# Side-Chain Replacements in a Nanobody Against a Sel1 Repeat Protein

The target, a Sel1 repeat family protein from Delftia (possibly one domain of it): MNRDKQKKAMRKRYLARINLEAACNAQDSGCLDHAIELYALAAKFGSVEAMVNLGNLYSDSRGKKRNLLAKKLYKDAYKKGCAYGATALGCQYRIEGDLNAARIWFKRALKYGDLWAGDYLVEISPPISSNSFK

The starting nanobody, numbered sequentially along its chain: QVQLVETGGGLVQPGGSLRLSCTASGFRFEYYLMTWYRQAPGKQRELVAVISTSGSRTNYTDSVRGRFTISRDNTKNMVYLQMNSLKPEDTAVYYCNVHPMISWGQGTQVTVSS

Modelled complex:
Amino acid sequence: MNRDKQKKAMRKRYLARINLEAACNAQDSGCLDHAIELYALAAKFGSVEAMVNLGNLYSDSRGKKRNLLAKKLYKDAYKKGCAYGATALGCQYRIEGDLNAARIWFKRALKYGDLWAGDYLVEISPPISSNSFK
Amino acid sequence: QVQLVETGGGLVQPGGSLRLSCTASGFRFEYYLMTWYRQAPGKQRELVAVISTSGSRTNYTDSVRGRFTISRDNTKNMVYLQMNSLKPEDTAVYYCNVHPMISWGQGTQVTVSS
Repeated sequence: MNRDKQKKAMRKRYLARINLEAACNAQDSGCLDHAIELYALAAKFGSVEAMVNLGNLYSDSRGKKRNLLAKKLYKDAYKKGCAYGATALGCQYRIEGDLNAARIWFKRALKYGDLWAGDYLVEISPPISSNSFK
Repeated sequence: QVQLVETGGGLVQPGGSLRLSCTASGFRFEYYLMTWYRQAPGKQRELVAVISTSGSRTNYTDSVRGRFTISRDNTKNMVYLQMNSLKPEDTAVYYCNVHPMISWGQGTQVTVSS
């Protein structure tokens, strides 16, 4: 029924917003483990901001498992229309030294409307010189 | 966790100068674009300046171009905003921020009045 689907969608958006706000408050209070739990819940309810913020928390880790989780969260944000997800994914690949992947994701971010992704691209691109074309 | 602490604000006469500082921690600072935003009372937060990861490229909103200079020191995880020729219209709370992350500090108040 259309009314039941509308009510479920509205409740999902409400739960995403409430848990995102709680996650931010927990992070500001220094309660990192609690913030991670709340971001994960907000992301489950479709919060794109929570996907990016949780990815940011995981990307501070040097562990391969957490870096993989960060990339997945950024990609999920991108799939939901967030250009910043693509930019963050590009930054993560750059940190890992995979410049080919970083360029791909910065180009996607630029196409989706993050104009500053162009500045990221310039900084990982080889310099162009007329003498180098020989 | 991302932490951003802005300092250097104050009261200054029109035509004066201030230098804002931002101390950043909790992320790989050298890999991210850094920005300054400002918010005047009753107005939306607006972009002021942006600086590339190496510091070699900068851009500014039109109203501050030629008067403000953004810079960074990647060895100290610091971003700066040198503000010259200040006008009353520059009165605002100034925030640094890290692109593409959404994280805000408390800001620093700049008041330009005669």

All structures and binding effects described here come from computer models, not from measurements.

## 1. Y31L

How does replacing Y31 in the nanobody's CDR1 with leucine affect binding?

Prediction: Affinity is expected to fall. The tyrosine lies against target R94 and I95, whereas leucine makes only a backbone hydrogen bond to R94. Binder R28 and Y32 also leave I95, suggesting that the broad ring helps seat the loop. The starting sequence remains the working design.

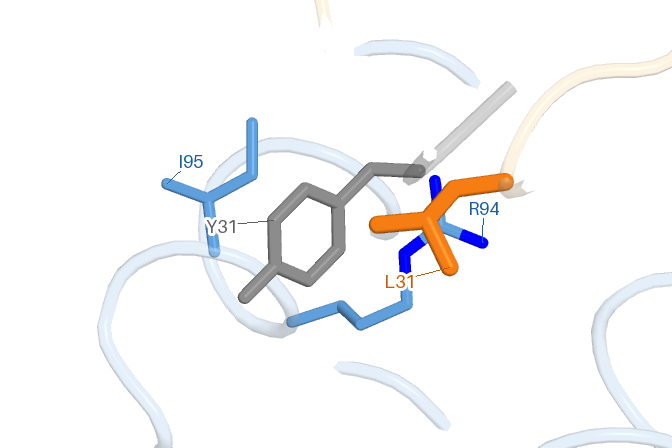
Y31L beside target R94 and I95, with the old side chain gray, the new one orange and target residues blue. In every panel, a dashed line is a polar contact in that particular model; the text counts only contacts that most of the models share.

## 2. Y31L and S52R

What happens when Y31L is paired with S52R in CDR2?

Prediction: The modelled interface deteriorates sharply, and the mutant is dropped. Binder S52 normally hydrogen-bonds to target E123, but neither new residue can be placed reliably. The decline exceeds that of Y31L alone, so arginine may be too bulky here despite its complementary charge.

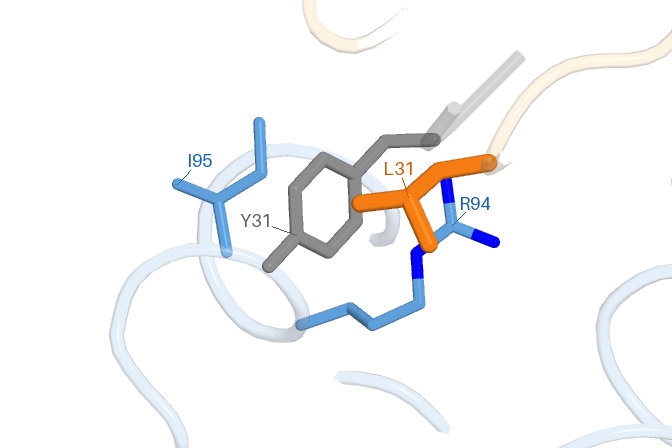
Y31L with target R94 and I95.

## 3. T35S

Does shortening CDR1 residue T35 to serine matter?

Prediction: Expected affinity is essentially unchanged. Neither side chain touches the target consistently. Elsewhere, binder H99 gains packing with target D114 while binder S54 loses a hydrogen bond to target E123. The working design keeps T35.

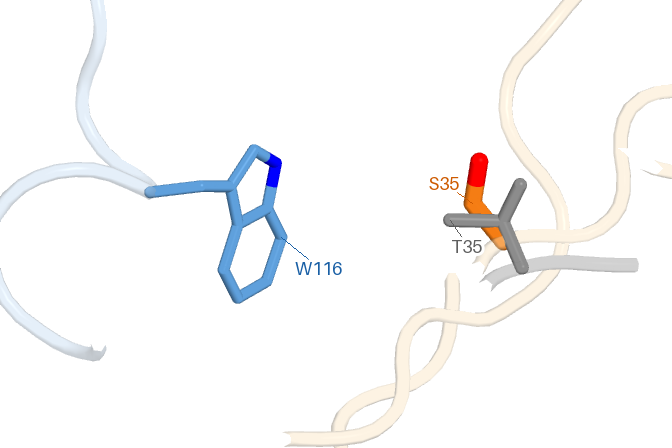
T35S with target W116.

## 4. T53S

What does the same threonine-to-serine replacement do at CDR2 position 53?

Prediction: It is expected to enhance affinity, and the mutant becomes the working design. Serine keeps threonine's hydrogen bond to target R94 but gives up its contacts with target Y120 and E123. Binder Y31 gains a backbone hydrogen bond to R94. The loops may settle differently, but these contacts do not clearly explain the gain.

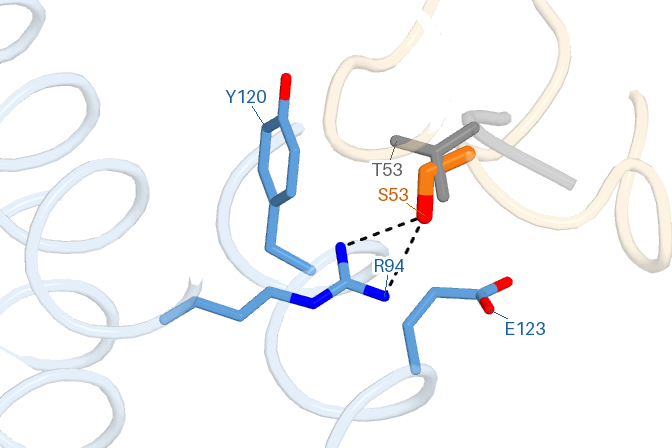
T53S with target R94, Y120 and E123.

## 5. G26F and I102F

How does the nanobody respond to phenylalanine at both position 26 in CDR1 and position 102 in CDR3?

Prediction: The modelled interface improves, so both replacements are carried forward. Binder I102 rests only on target Y84. F102 extends across target E49, V52, C82 and Y84, and its backbone hydrogen-bonds to target N53. Binder position 26 merely grazes target D60 before and after, although neighbouring F27 gains contact with target D60 and R62. The ring at 102 looks the likelier contributor, but this mutant cannot separate the two.

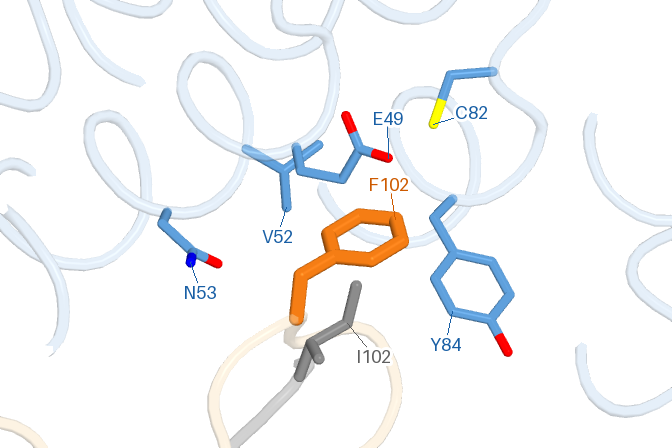
I102F with target E49, V52, N53, C82 and Y84.

## 6. F27Y and S54L

What follows from combining F27Y in CDR1 with S54L in CDR2?

Prediction: Binding is predicted to stay about level. Binder Y27 retains packing with target D60 and R62, reaches target I95 and adds a backbone hydrogen bond to D60. Leucine at 54 trades serine's side-chain hydrogen bond to target E123 for packing and a backbone bond. Binder M101 loses touch with target N56. Gains and losses may cancel, and neither replacement is kept.

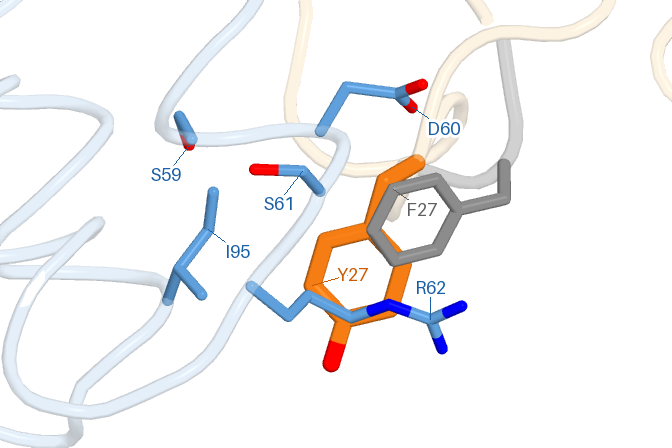
F27Y with target S59, D60, S61, R62 and I95.

## 7. S53T

What happens if CDR2 position 53 returns to threonine in the current working design?

Prediction: The modelled interface holds steady. Threonine keeps the hydrogen bond to target R94, adds one to target E123 and touches target Y120, while binder Y31 loses its backbone bond to R94. Serine's earlier advantage seems to depend on the surrounding sequence. S53 stays.

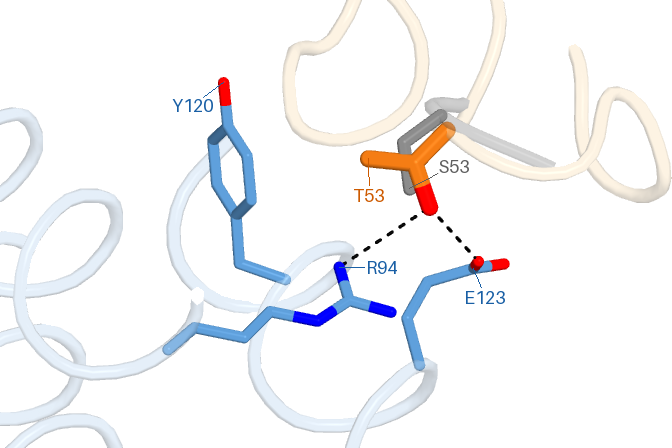
S53T with target R94, Y120 and E123.

## 8. F102Y

Does adding a hydroxyl to the ring at CDR3 position 102 change binding?

Prediction: No appreciable shift in affinity is expected. Tyrosine reproduces phenylalanine's packing with target E49, V52, C82 and Y84 and its backbone bond to target N53. The hydroxyl finds no partner, which suggests that the shared ring does the work. F102 is retained.

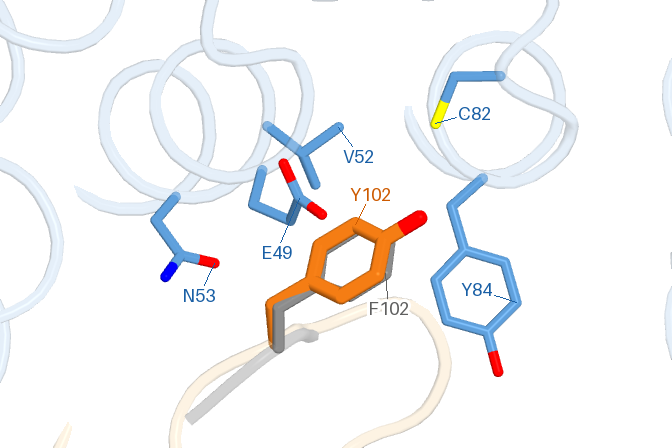
F102Y with target E49, V52, N53, C82 and Y84.

## 9. Y31H and F102V

How does a mutant with histidine at CDR1 position 31 and valine at CDR3 position 102 fare?

Prediction: The pair is expected to reduce affinity greatly and is discarded. Binder H31 keeps the backbone bond to target R94 and contact with target I95, but no longer lies against R94. Valine touches target E49 and Y84 while losing target V52, C82 and N53. Both smaller side chains cover less surface, so either could contribute.

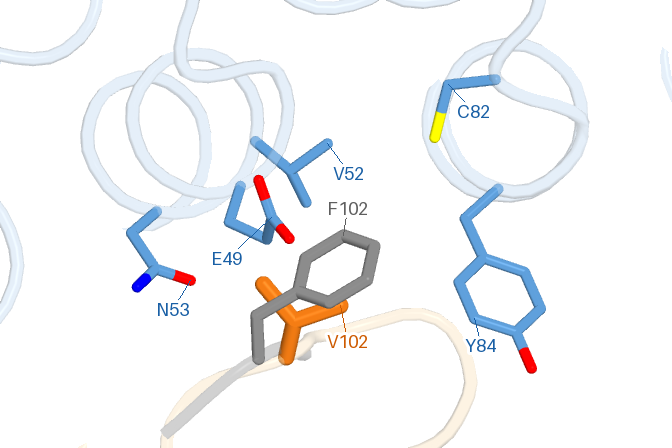
F102V with target E49, V52, N53, C82 and Y84.

## 10. F102I

What is the effect of restoring isoleucine at CDR3 position 102 while keeping F26?

Prediction: This is predicted to diminish binding, so F102 stays. Isoleucine reaches target E49, V52 and Y84, but loses target C82 and the backbone bond to target N53. Because only position 102 changes, this supports a real contribution from phenylalanine in mutant 5. A flat ring probably covers this patch better than a branched chain.

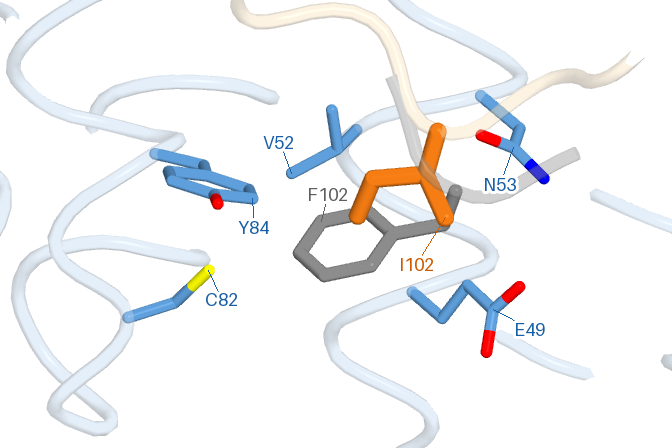
F102I with target E49, V52, N53, C82 and Y84.

## 11. M101R

What does arginine do in place of M101 in CDR3?

Prediction: The replacement is predicted to boost binding and joins the working design. Arginine preserves methionine's contact with target N56 and adds a salt bridge to target D60. That charge pairing plausibly outweighs the changes in CDR1, where binder F27 leaves target D60 and R62, and binder R28 moves against the similarly charged R62.

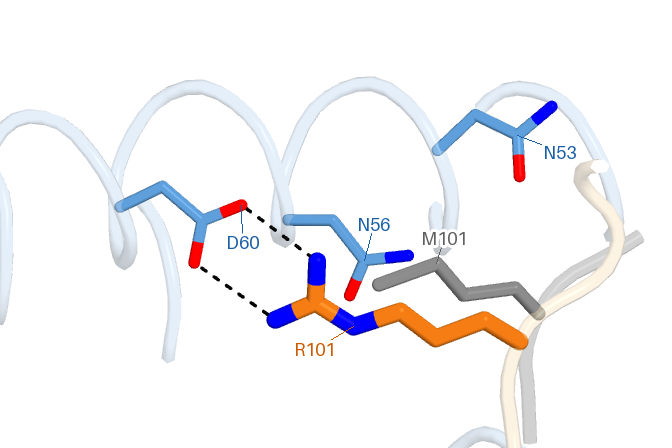
M101R with target N53, N56 and D60.

## 12. H99W and F102H

How do the CDR3 replacements H99W and F102H act together?

Prediction: A large drop in affinity is expected. Tryptophan at 99 keeps most of histidine's contacts, including hydrogen bonds to target D114 and Y120, but loses the hydrogen bond to target Y84 and packing with Y120. Binder H102 abandons target E49, V52 and Y84 for target C24, Q27 and D28. The loop appears to shift, though neither replacement alone can be blamed. Both are dropped.

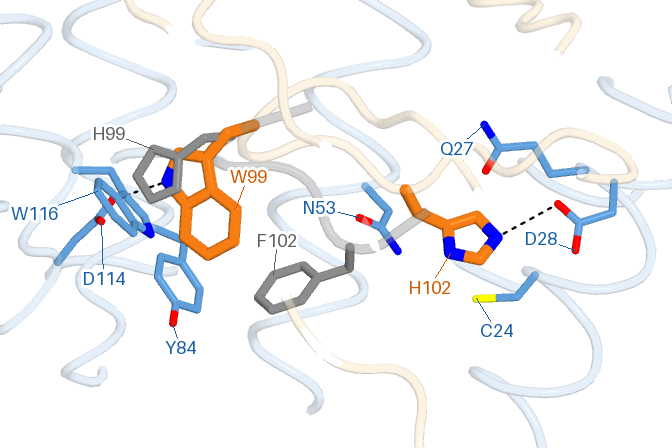
H99W and F102H with target C24, Q27, D28, N53, Y84, D114 and W116.

## 13. F102P

What happens with proline at CDR3 position 102?

Prediction: The modelled interface deteriorates. Proline touches target E49 and N53 but not V52 or Y84, and binder Y32 loses contact with target I95. Proline's compact ring probably cannot span the surface that phenylalanine covers. The working design is unchanged.

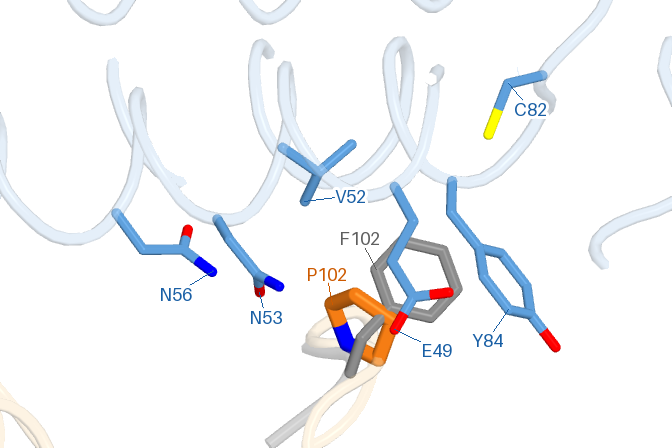
F102P with target E49, V52, N53, N56, C82 and Y84.

## 14. S52M

How does methionine compare with serine at CDR2 position 52?

Prediction: Methionine is expected to reduce affinity and is not kept. It lies against target D119 and E123 but cannot supply serine's hydrogen bond to E123, and binder R57 loses contact with target V122. Together with mutant 2, this suggests that the site prefers a small polar side chain to a long one.

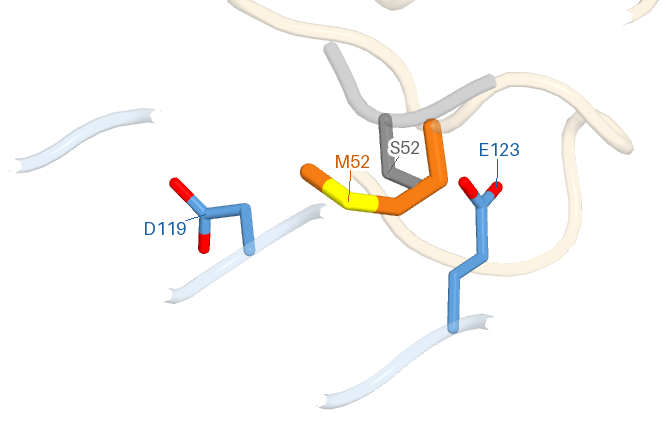
S52M with target D119 and E123.

## 15. F102V

What does valine at CDR3 position 102 do as a single replacement?

Prediction: Binding is predicted to diminish markedly. Valine only brushes target E49 and N53, leaving target V52 and Y84 behind. Binder H99 also loses its hydrogen bond to Y84, and binder N59 its contact with target W116. Valine seems too short for this patch and could account for much of the decline in mutant 9. F102 remains.

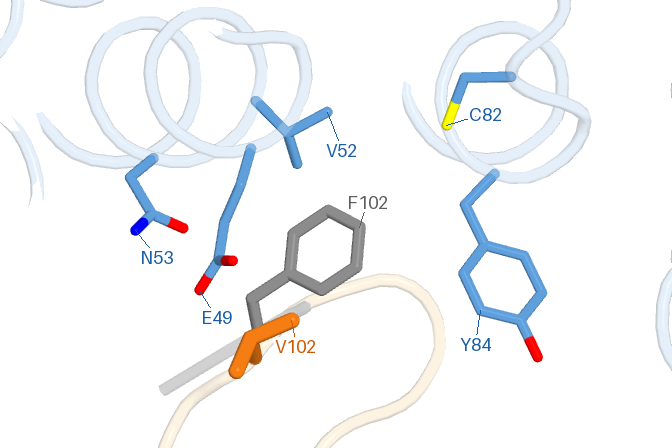
F102V with target E49, V52, N53, C82 and Y84.

## 16. L33I and R57L

What results from L33I in CDR1 together with R57L in CDR2?

Prediction: The modelled interface improves, and this mutant becomes the working design. Binder I33 keeps leucine's packing and backbone bond with target Y120 and adds contact with target W116. Binder L57 gives up arginine's salt bridge to target D119 but rests against D119 and V122, while binder S53 gains a backbone bond to target E123. Closer nonpolar packing may compensate for the lost charge pair, though the replacements are not tested separately.

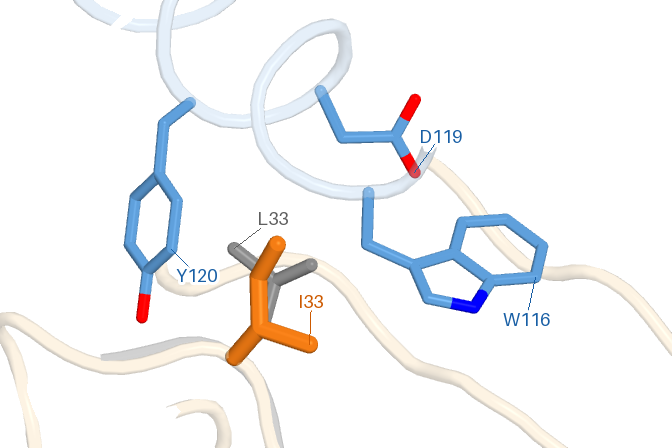
L33I with target W116, D119 and Y120.

## 17. G55S and H99G

What is the effect of combining G55S in CDR2 with H99G in CDR3?

Prediction: Expected affinity falls steeply, and the mutant is set aside. Binder H99 hydrogen-bonds to target Y84, D114 and Y120 and leans on target W116, whereas glycine scarcely reaches Y84. Position 55 goes from slight contact with target E123 to nothing consistent. Removing histidine is the more plausible cause, although it is not isolated here.

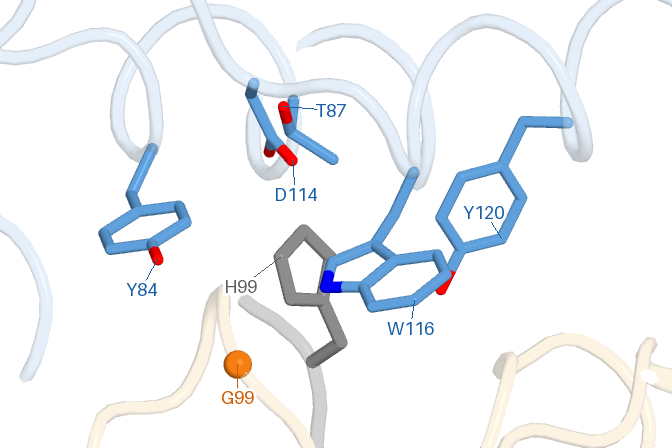
H99G with target Y84, T87, D114, W116 and Y120.

## 18. I33G and F102W

How does the nanobody fare with I33G in CDR1 and F102W in CDR3?

Prediction: The modelled interface deteriorates severely, so neither replacement is kept. Glycine at 33 retains the backbone bond to target Y120 but loses all packing with target W116 and Y120. Binder W102 covers target E49, V52 and Y84 and adds C82, while binder H99 loses its hydrogen bond to Y84. The gap left at 33 may be responsible, but tryptophan's bulk could also disturb CDR3.

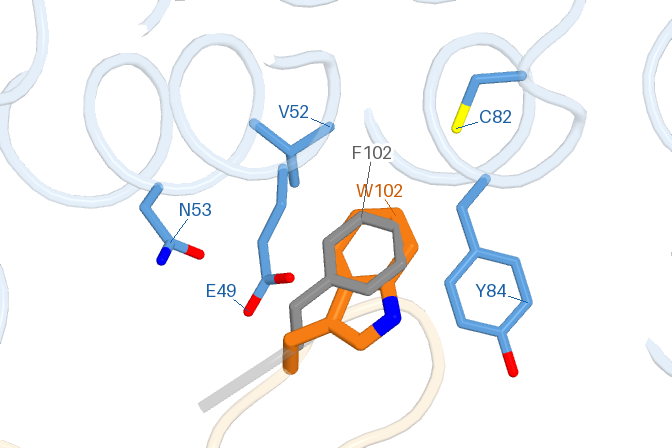
F102W with target E49, V52, N53, C82 and Y84.

## The resulting design

Mutant 16 is the best overall, carrying G26F, L33I, T53S, R57L, M101R and I102F. Its interface is modelled with confidence, and it is predicted to bind far better than the starting nanobody.

Final sequence: QVQLVETGGGLVQPGGSLRLSCTASFFRFEYYIMTWYRQAPGKQRELVAVISSSGSLTNYTDSVRGRFTISRDNTKNMVYLQMNSLKPEDTAVYYCNVHPRFSWGQGTQVTVSS

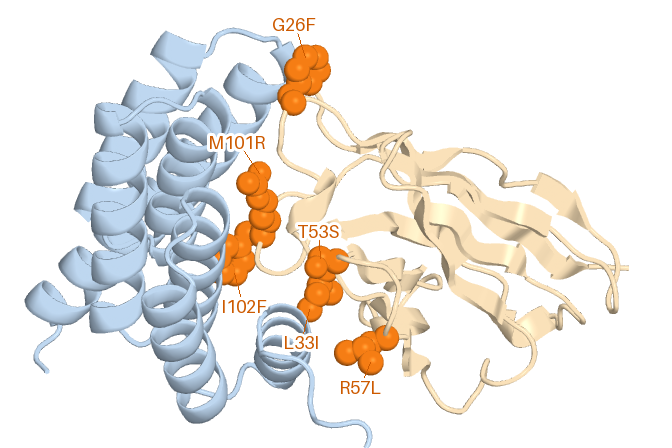
The final complex, with the target pale blue, the binder pale orange and side chains that differ from the start as orange spheres.

## What this target wants from a binder

In CDR3, the predictions favor phenylalanine or tyrosine at 102, spread across target E49, V52 and Y84, and arginine at 101 to pair with target D60. They also support keeping H99, which links target Y84, D114, W116 and Y120, although it is only changed in double mutants.

In CDR1, they favor tyrosine at 31 against target R94 and I95, and a branched nonpolar residue at 33 against target W116 and Y120. In CDR2, they favor small hydroxyl-bearing residues at 52 and 53, facing target E123 and R94. Leucine can serve at 57, at least alongside I33, so the salt bridge to target D119 appears dispensable.

The predictions argue against isoleucine, proline and especially valine at binder position 102, leucine at 31, and long side chains at 52. Glycine at 33 or 99 also looks risky, though that evidence comes only from paired replacements.